Student: The target is a cyclophilin TM1367-like domain-containing protein from a Thermoprotei archaeon: MLLSEKLKVIEVYKGAPEAIRKIIFSNPKYRVEIEIPEEIFDRIGGEEKIAPGHELLFQISSEKIDPKDWDLYAWGLPYIIKEKEEGKKILISMGGLQCIITSSEKIDLKLMEKIYLMIKVL

The starting binder is a nanobody: QVQLVESGGGLVQAGDSLRLACAASGITLRLYDMGWFRQAPGKEREYIARINAFGSTTYYADSVKGRYTISRDNAKNTAYLQMNSLKPEDTANYYCAAEPVFLIKGDTVNDEYWGQGTQVTVSS

Structure prediction before any mutation:
Amino acid sequence: MLLSEKLKVIEVYKGAPEAIRKIIFSNPKYRVEIEIPEEIFDRIGGEEKIAPGHELLFQISSEKIDPKDWDLYAWGLPYIIKEKEEGKKILISMGGLQCIITSSEKIDLKLMEKIYLMIKVL
Amino acid sequence: QVQLVESGGGLVQAGDSLRLACAASGITLRLYDMGWFRQAPGKEREYIARINAFGSTTYYADSVKGRYTISRDNAKNTAYLQMNSLKPEDTANYYCAAEPVFLIKGDTVNDEYWGQGTQVTVSS
Repeated sequence: MLLSEKLKVIEVYKGAPEAIRKIIFSNPKYRVEIEIPEEIFDRIGGEEKIAPGHELLFQISSEKIDPKDWDLYAWGLPYIIKEKEEGKKILISMGGLQCIITSSEKIDLKLMEKIYLMIKVL
Repeated sequence: QVQLVESGGGLVQAGDSLRLACAASGITLRLYDMGWFRQAPGKEREYIARINAFGSTTYYADSVKGRYTISRDNAKNTAYLQMNSLKPEDTANYYCAAEPVFLIKGDTVNDEYWGQGTQVTVSS
């Protein structure tokens, strides 16, 4: 388990080009911005379940895990890791869409090694 | 039930062009990375082209670079392989594959789906 956190949705907005939804969620340790297809956003509950103030579970694993208890499961590839004194910024590609993680904590992600991202809507 | 069905193969002359199609049912291709593979008799399967689900990023094997173009038409739920300047060594069974980028609760967990293949034979 590389990351396992409860995060609060801060902002949800439409991305460009059309048909992409951007979700920003955070807690004191992590800020995550993730792009997901509009179809997927709608199928996991849409704005009724994913809106500012709502909470979700977010996990990252280096190993394939049975996704049956998760609302969303994604395959990702970290392609940029920026190390700074106050923390890290990690860019992850999901078939061309991005997940950007800003963290004051260490995350043991390795460049160009496949990872699995999971979201459960609370 | 998920199916990928390749079409457009056949017998052609060296220097000719062919366009292969991979039509999908049971899945929405826009959520999948798409790839083409080929296998000639007595040889290992070769990964020849790939296109990302989102955006236009592509990969081509050196053996086909500059001659083959992968594309997708999400409205038709179909991926394509345009093959130009065909050579006898391009003779093979050609397969498309779909790799998921996203799954949601209730989906079957598969790493990939495969077509059954379409034969391309290039005569000199």

Where does it sit?

Tutor: On a hydrophobic patch including target P37, I40, L72, A74, M94 and L97, with CDR3 hydrogen-bonding along the target's D71–W75 strand. Numbering is sequential along each chain, not by antibody convention. All structures and binding effects here are computed rather than measured.

Student: The start is our first reference. Binder P100 touches target W75, and binder F102 covers that patch. Is P100Y+F102N better, worse or a tie?

Tutor: Far worse, by prediction. No reliable bound arrangement emerges. Polar asparagine probably suits the patch poorly, though neither change is isolated.

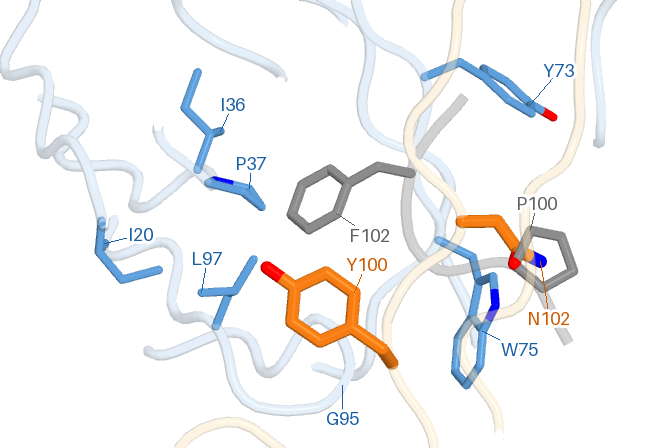
F102N and P100Y (old side chains gray, new orange) with target P37, W75 and L97 (blue). Here and below, any dashes link polar atoms that lie close in one sampled model; some don't hold up in repeat predictions, and the text doesn't count them.

Student: Binder L103 touches target W75 and pairs backbones with Y73; binder I104 meets target I40, R43 and I44. Say we introduce L103H+I104V: gain, loss or no real change?

Tutor: A predicted gain, making this the reference. H103 keeps the backbone bond and lies against Y73, while V104 retains isoleucine's partners. Binder E99 now touches W75, and P100 trades packing there for a backbone hydrogen bond. Ring contact with Y73 may help.

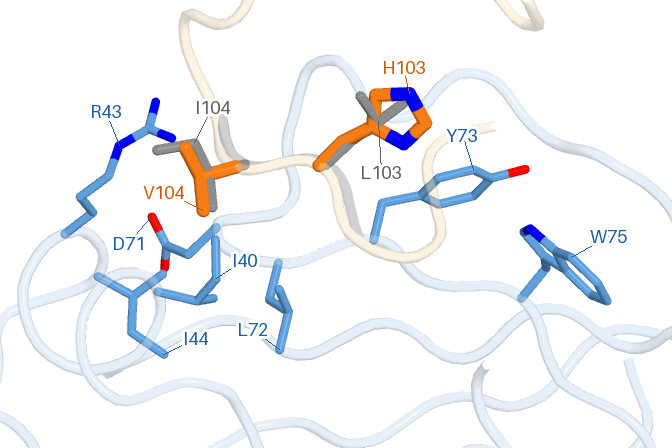
L103H and I104V with target I40, R43, I44 and Y73.

Student: Binder A53 and F54 bond to target G95's backbone, F54 also touching P37, G96 and L97. Binder G55 has no steady partner, and D107 salt-bridges target R43. Would A53F+F54S+G55D+D107E compromise the hold?

Tutor: Yes, it is predicted to loosen. F53 takes over P37, S54 adds hydrogen bonds, D55 grazes the target and E107 keeps the bridge. These contacts don't explain the loss.

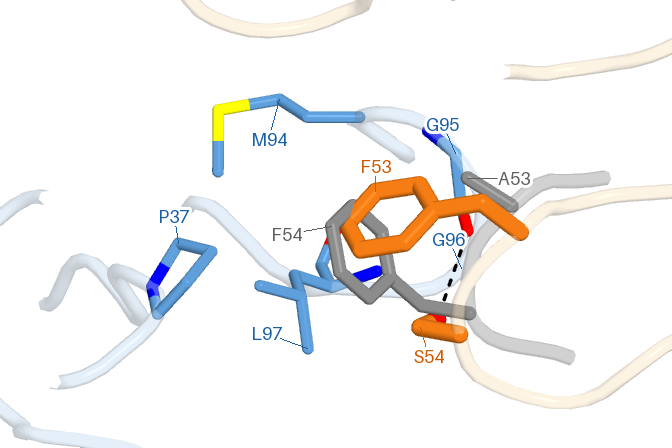
A53F and F54S with target P37, G95 and L97.

Student: Binder R50 rests against target W75, and D107 pairs with target R43. Is R50L+D107I likely to gain or lose affinity?

Tutor: It is expected to lose a great deal. L50 leaves W75, I107 touches R43 without pairing charges, and binder V104 loses target R43 and I44. Any of these could contribute.

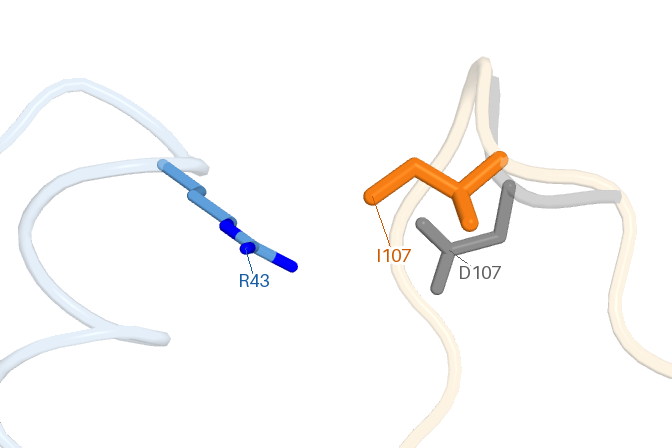
D107I with target R43.

Student: Binder F54 lies over target P37 and G95–L97, while F102 spans the patch, including target I36. Does F54Y+F102I make a weaker binder?

Tutor: Yes, far weaker in the predictions. Y54 keeps the G95 bond but rests only on L97, and I102 reaches just I40, L72 and A74. Thinner hydrophobic coverage is a plausible cause.

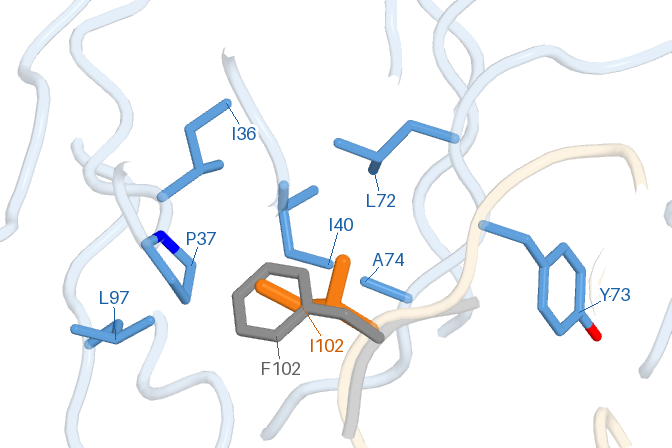
F102I with target I40, L72 and A74.

Student: Binder L31 touches target P37, and P100's backbone bonds to target W75. True or false: L31I+P100S would favor binding.

Tutor: False; modelled binding suffers greatly. S100 keeps its bond, but I31 loses P37, and binder A53 and F54 lose their G95 bonds. Altered branching or loss of proline's rigidity may shift the loops.

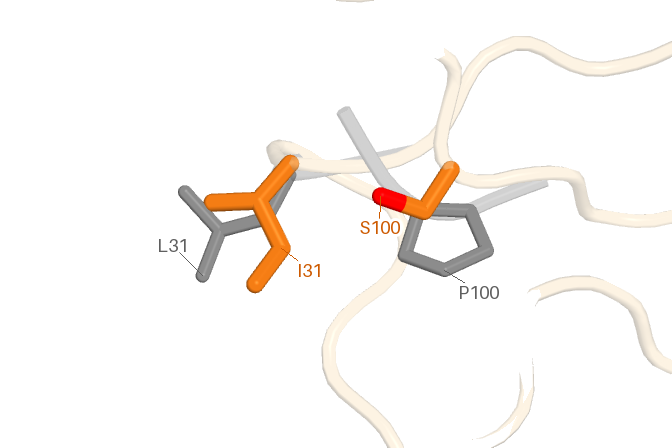
L31I and P100S, with the old binder overlaid on the new pose and no target residue near enough to draw.

Student: Binder N52 contacts target G95, and F102 fills the patch. How would you tag N52S+F102Q: better, worse or tie?

Tutor: Far worse, as computed. S52 only brushes G95. Q102 bonds to target E35's backbone but keeps only A74 of the patch, probably a poor trade.

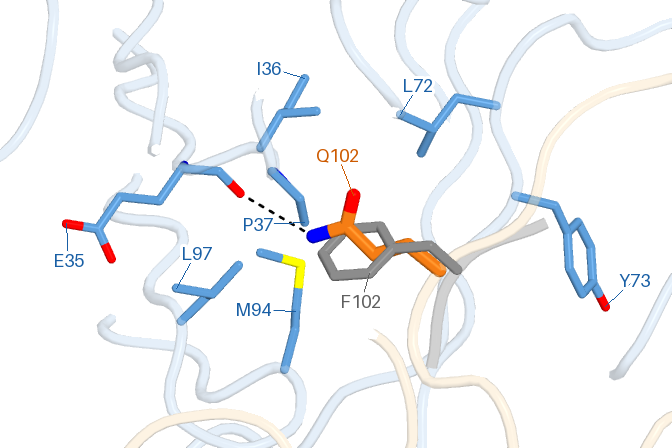
F102Q with target E35, P37 and L72.

Student: Again, binder L31 meets target P37 and P100 bonds to target W75. Suppose we make L31F+P100L: gain, loss or neither?

Tutor: A computed gain, and our new reference. F31 spreads across target P37, E39 and I40, L100 keeps the backbone bond, and binder K105 picks up target W70. The larger ring plausibly extends the hydrophobic contact, though L100 may contribute.

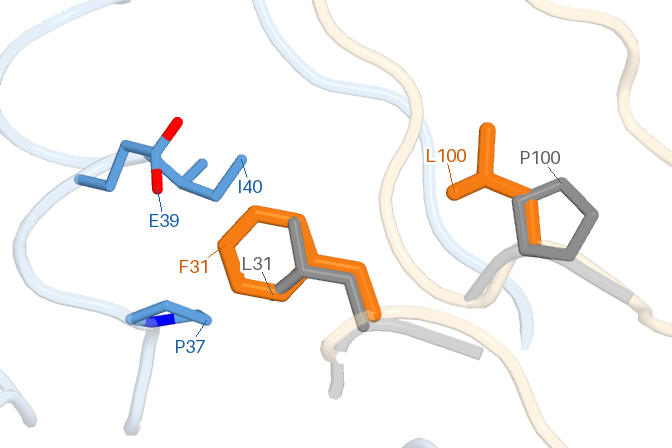
L31F and P100L with target P37, E39 and I40.

Student: Binder Y32 has no lasting contact; K105 touches target W70 and D71, pairing backbones with D71. Would Y32F+K105R compromise the hold?

Tutor: Unlikely; the predicted hold stays about the same, so the reference stands. F32 remains unengaged. R105 adds a D71 salt bridge and bonds to the backbone of target K68 and D69. The cost of shedding water may offset these.

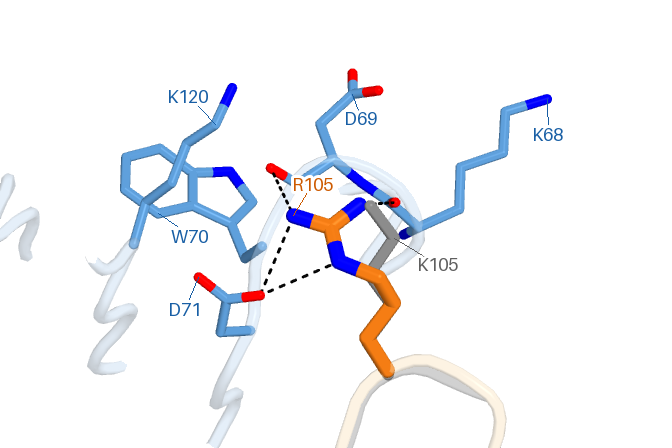
K105R with target K68, D69 and D71.

Student: Binder D33 grazes target W75 and G95, L100 bonds to W75, F102 covers the patch, and V104 meets target I40 and R43. Assess D33N+L100S+F102Y+V104P.

Tutor: Predicted affinity falls sharply. Y102 bonds to target E35's backbone but loses A74, and binder A53 loses its G95 bond; other contacts mostly persist. Burying a hydroxyl, or placing proline amid the strand pairing, could be costly.

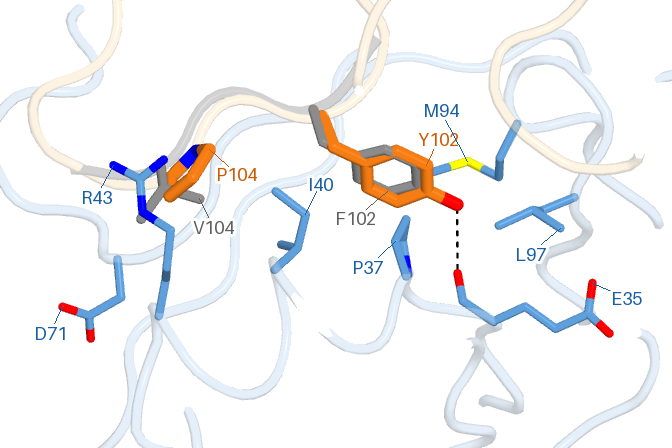
F102Y and V104P with target E35, I40 and R43.

Student: Binder D33, F102 and V104 have those same contacts, and D111 salt-bridges target K64. I wonder whether D33S+F102M+V104I+D111V weakens binding.

Tutor: Yes, a far weaker binder is expected. M102 keeps the patch except L97, I104 adds target I44, S33 skims G95 and V111 loses K64. Binder K105 also leaves W70. The uncompensated loss of the bridge may matter, but no change is isolated.

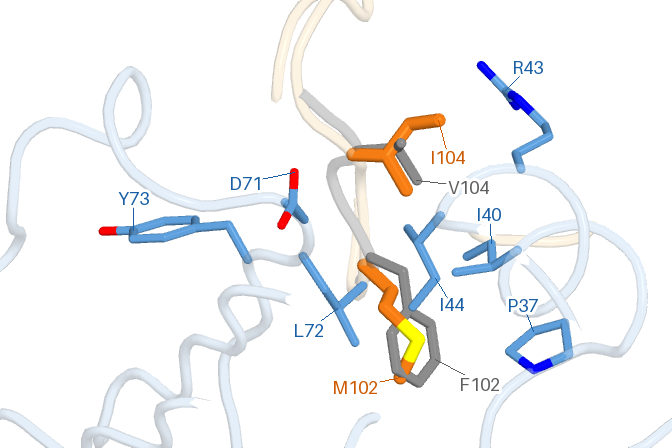
F102M and V104I with target P37, I40 and I44.

Student: Binder F31 touches target P37, E39 and I40; N52 meets target G95, F102 the patch, and V104 target I40 and R43. True or false: F31Y+N52W+F102L+V104F would favor binding.

Tutor: False; it is predicted to disfavor binding strongly. Y31 hydrogen-bonds to E39, and W52 and F104 keep their partners, but L102 reaches only P37, I40 and A74. Binder D107 also loses its bridge. An underfilled patch and nearby crowding may both hurt.

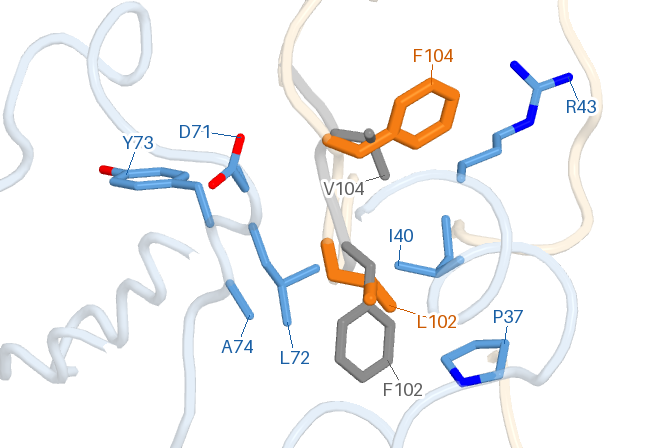
F102L and V104F with target P37, I40, R43 and A74.

Student: Binder D33 skims target W75 and G95, and K105 lies along target W70 and D71. Is D33E+K105R better, worse or a tie?

Tutor: A predicted tie, so neither change is kept. The longer E33 settles against W75 and R105 again bridges D71, yet the extra contacts bring no clear benefit.

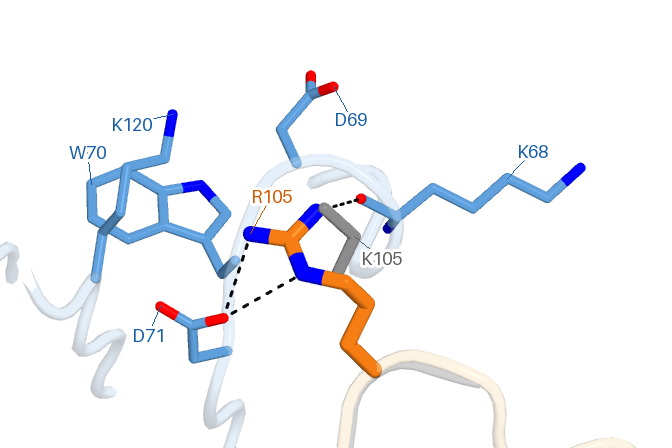
K105R with target K68, W70 and D71.

Student: Binder F31 covers target P37, E39 and I40, and D107 pairs with target R43. Say we introduce F31Y+D107S: gain, loss or no real change?

Tutor: No real change is predicted, and the reference stays. Y31 trades I40 for a hydrogen bond to E39, while S107 hardly reaches R43. That bridge seems dispensable, unless tyrosine compensates.

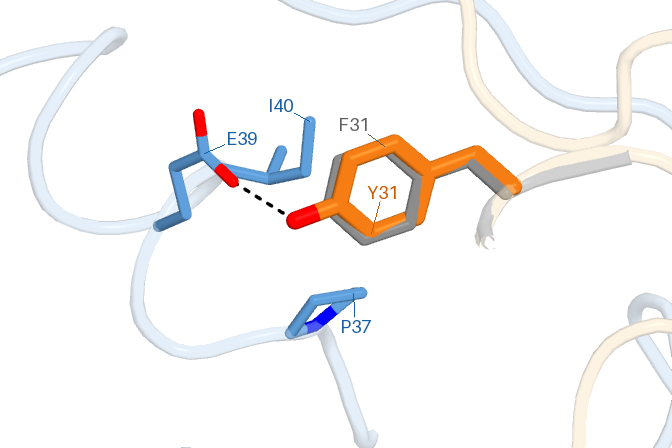
F31Y with target P37, E39 and I40.

Student: Binder L100 bonds to target W75, and F102 occupies the patch. Would L100R+F102M compromise the hold?

Tutor: Unlikely; the modelled hold is about equal, leaving the reference unchanged. R100 keeps the backbone bond, and M102 touches P37, I40, A74 and M94. Flexible, nonpolar methionine may be a passable substitute, suggesting that its earlier loss involved the accompanying changes.

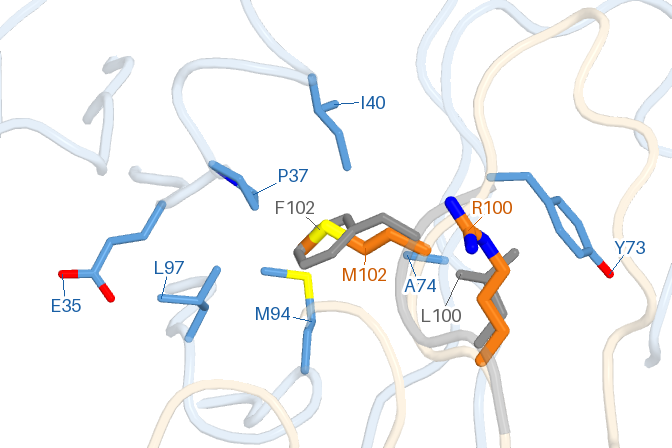
L100R and F102M with target P37, I40, A74 and M94.

Student: Binder D33 grazes target W75 and G95, N52 touches G95, K105 meets target W70 and D71, and D111 bridges target K64. Does D33E+N52A+K105R+D111L gain or lose affinity?

Tutor: It is expected to gain, and becomes the reference. E33 and R105 engage W75 and D71 as before, A52 brushes target G95 and G96, and L111 leans on target Y73. Binder E112 takes over K64, and H103 reaches target P67. Since D33E+K105R alone ties, N52A, D111L or the combination probably matters, perhaps by covering Y73 while K64 stays paired.

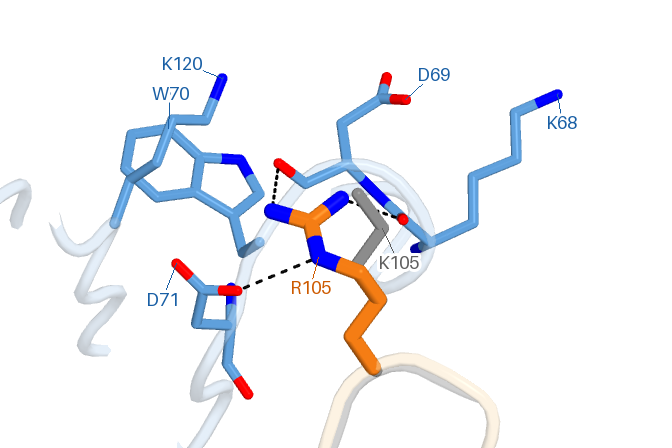
K105R with target K68, D69, W70 and D71.

Student: Binder E33 rests on target W75, and F102 spans the patch. Does E33M+F102V make a weaker binder?

Tutor: Yes, far weaker by prediction, with no trustworthy placement on the target. Valine is probably too short for the patch, though M33 may share the blame.

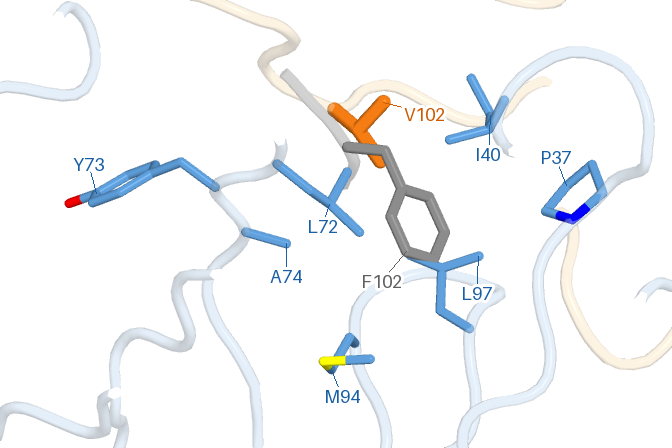
F102V with target P37, I40, L72 and M94.

Student: Which design is best overall?

Tutor: The one carrying L31F+D33E+N52A+P100L+L103H+I104V+K105R+D111L. It is predicted to bind far better than the start, with a confidently modelled interface: QVQLVESGGGLVQAGDSLRLACAASGITLRFYEMGWFRQAPGKEREYIARIAAFGSTTYYADSVKGRYTISRDNAKNTAYLQMNSLKPEDTANYYCAAELVFHVRGDTVNLEYWGQGTQVTVSS

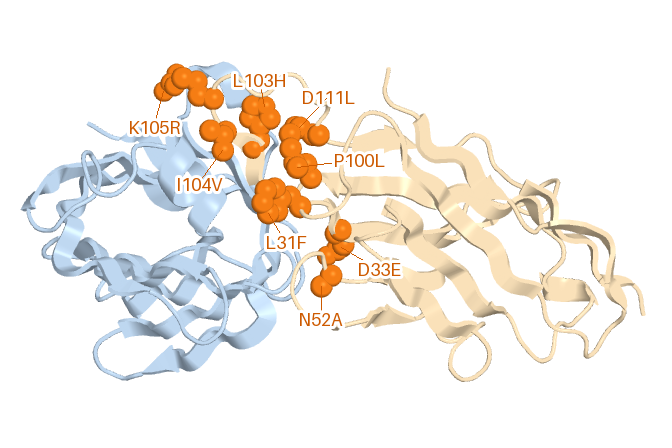
The final complex, target pale blue and binder pale orange, with side chains that differ from the start as orange spheres.

Student: What does this target want from a binder?

Tutor: The predictions favor phenylalanine at binder 102 on the hydrophobic patch, flanked by aromatic rings at 31 and 54 and a compact nonpolar residue at 104. Binder 101, 103 and 105 should keep their backbone bonds to target W75, Y73 and D71. Histidine at 103 and leucine at 111 appear to suit Y73, with a nearby acid for target K64. Position 100 bonds through its backbone and seems to accept several side chains, while extra polar contacts at 105 show little benefit by themselves.

They argue against polar or branched aliphatic residues at 102 and against disturbing CDR2's bonds to target G95, although every such variant carries several changes.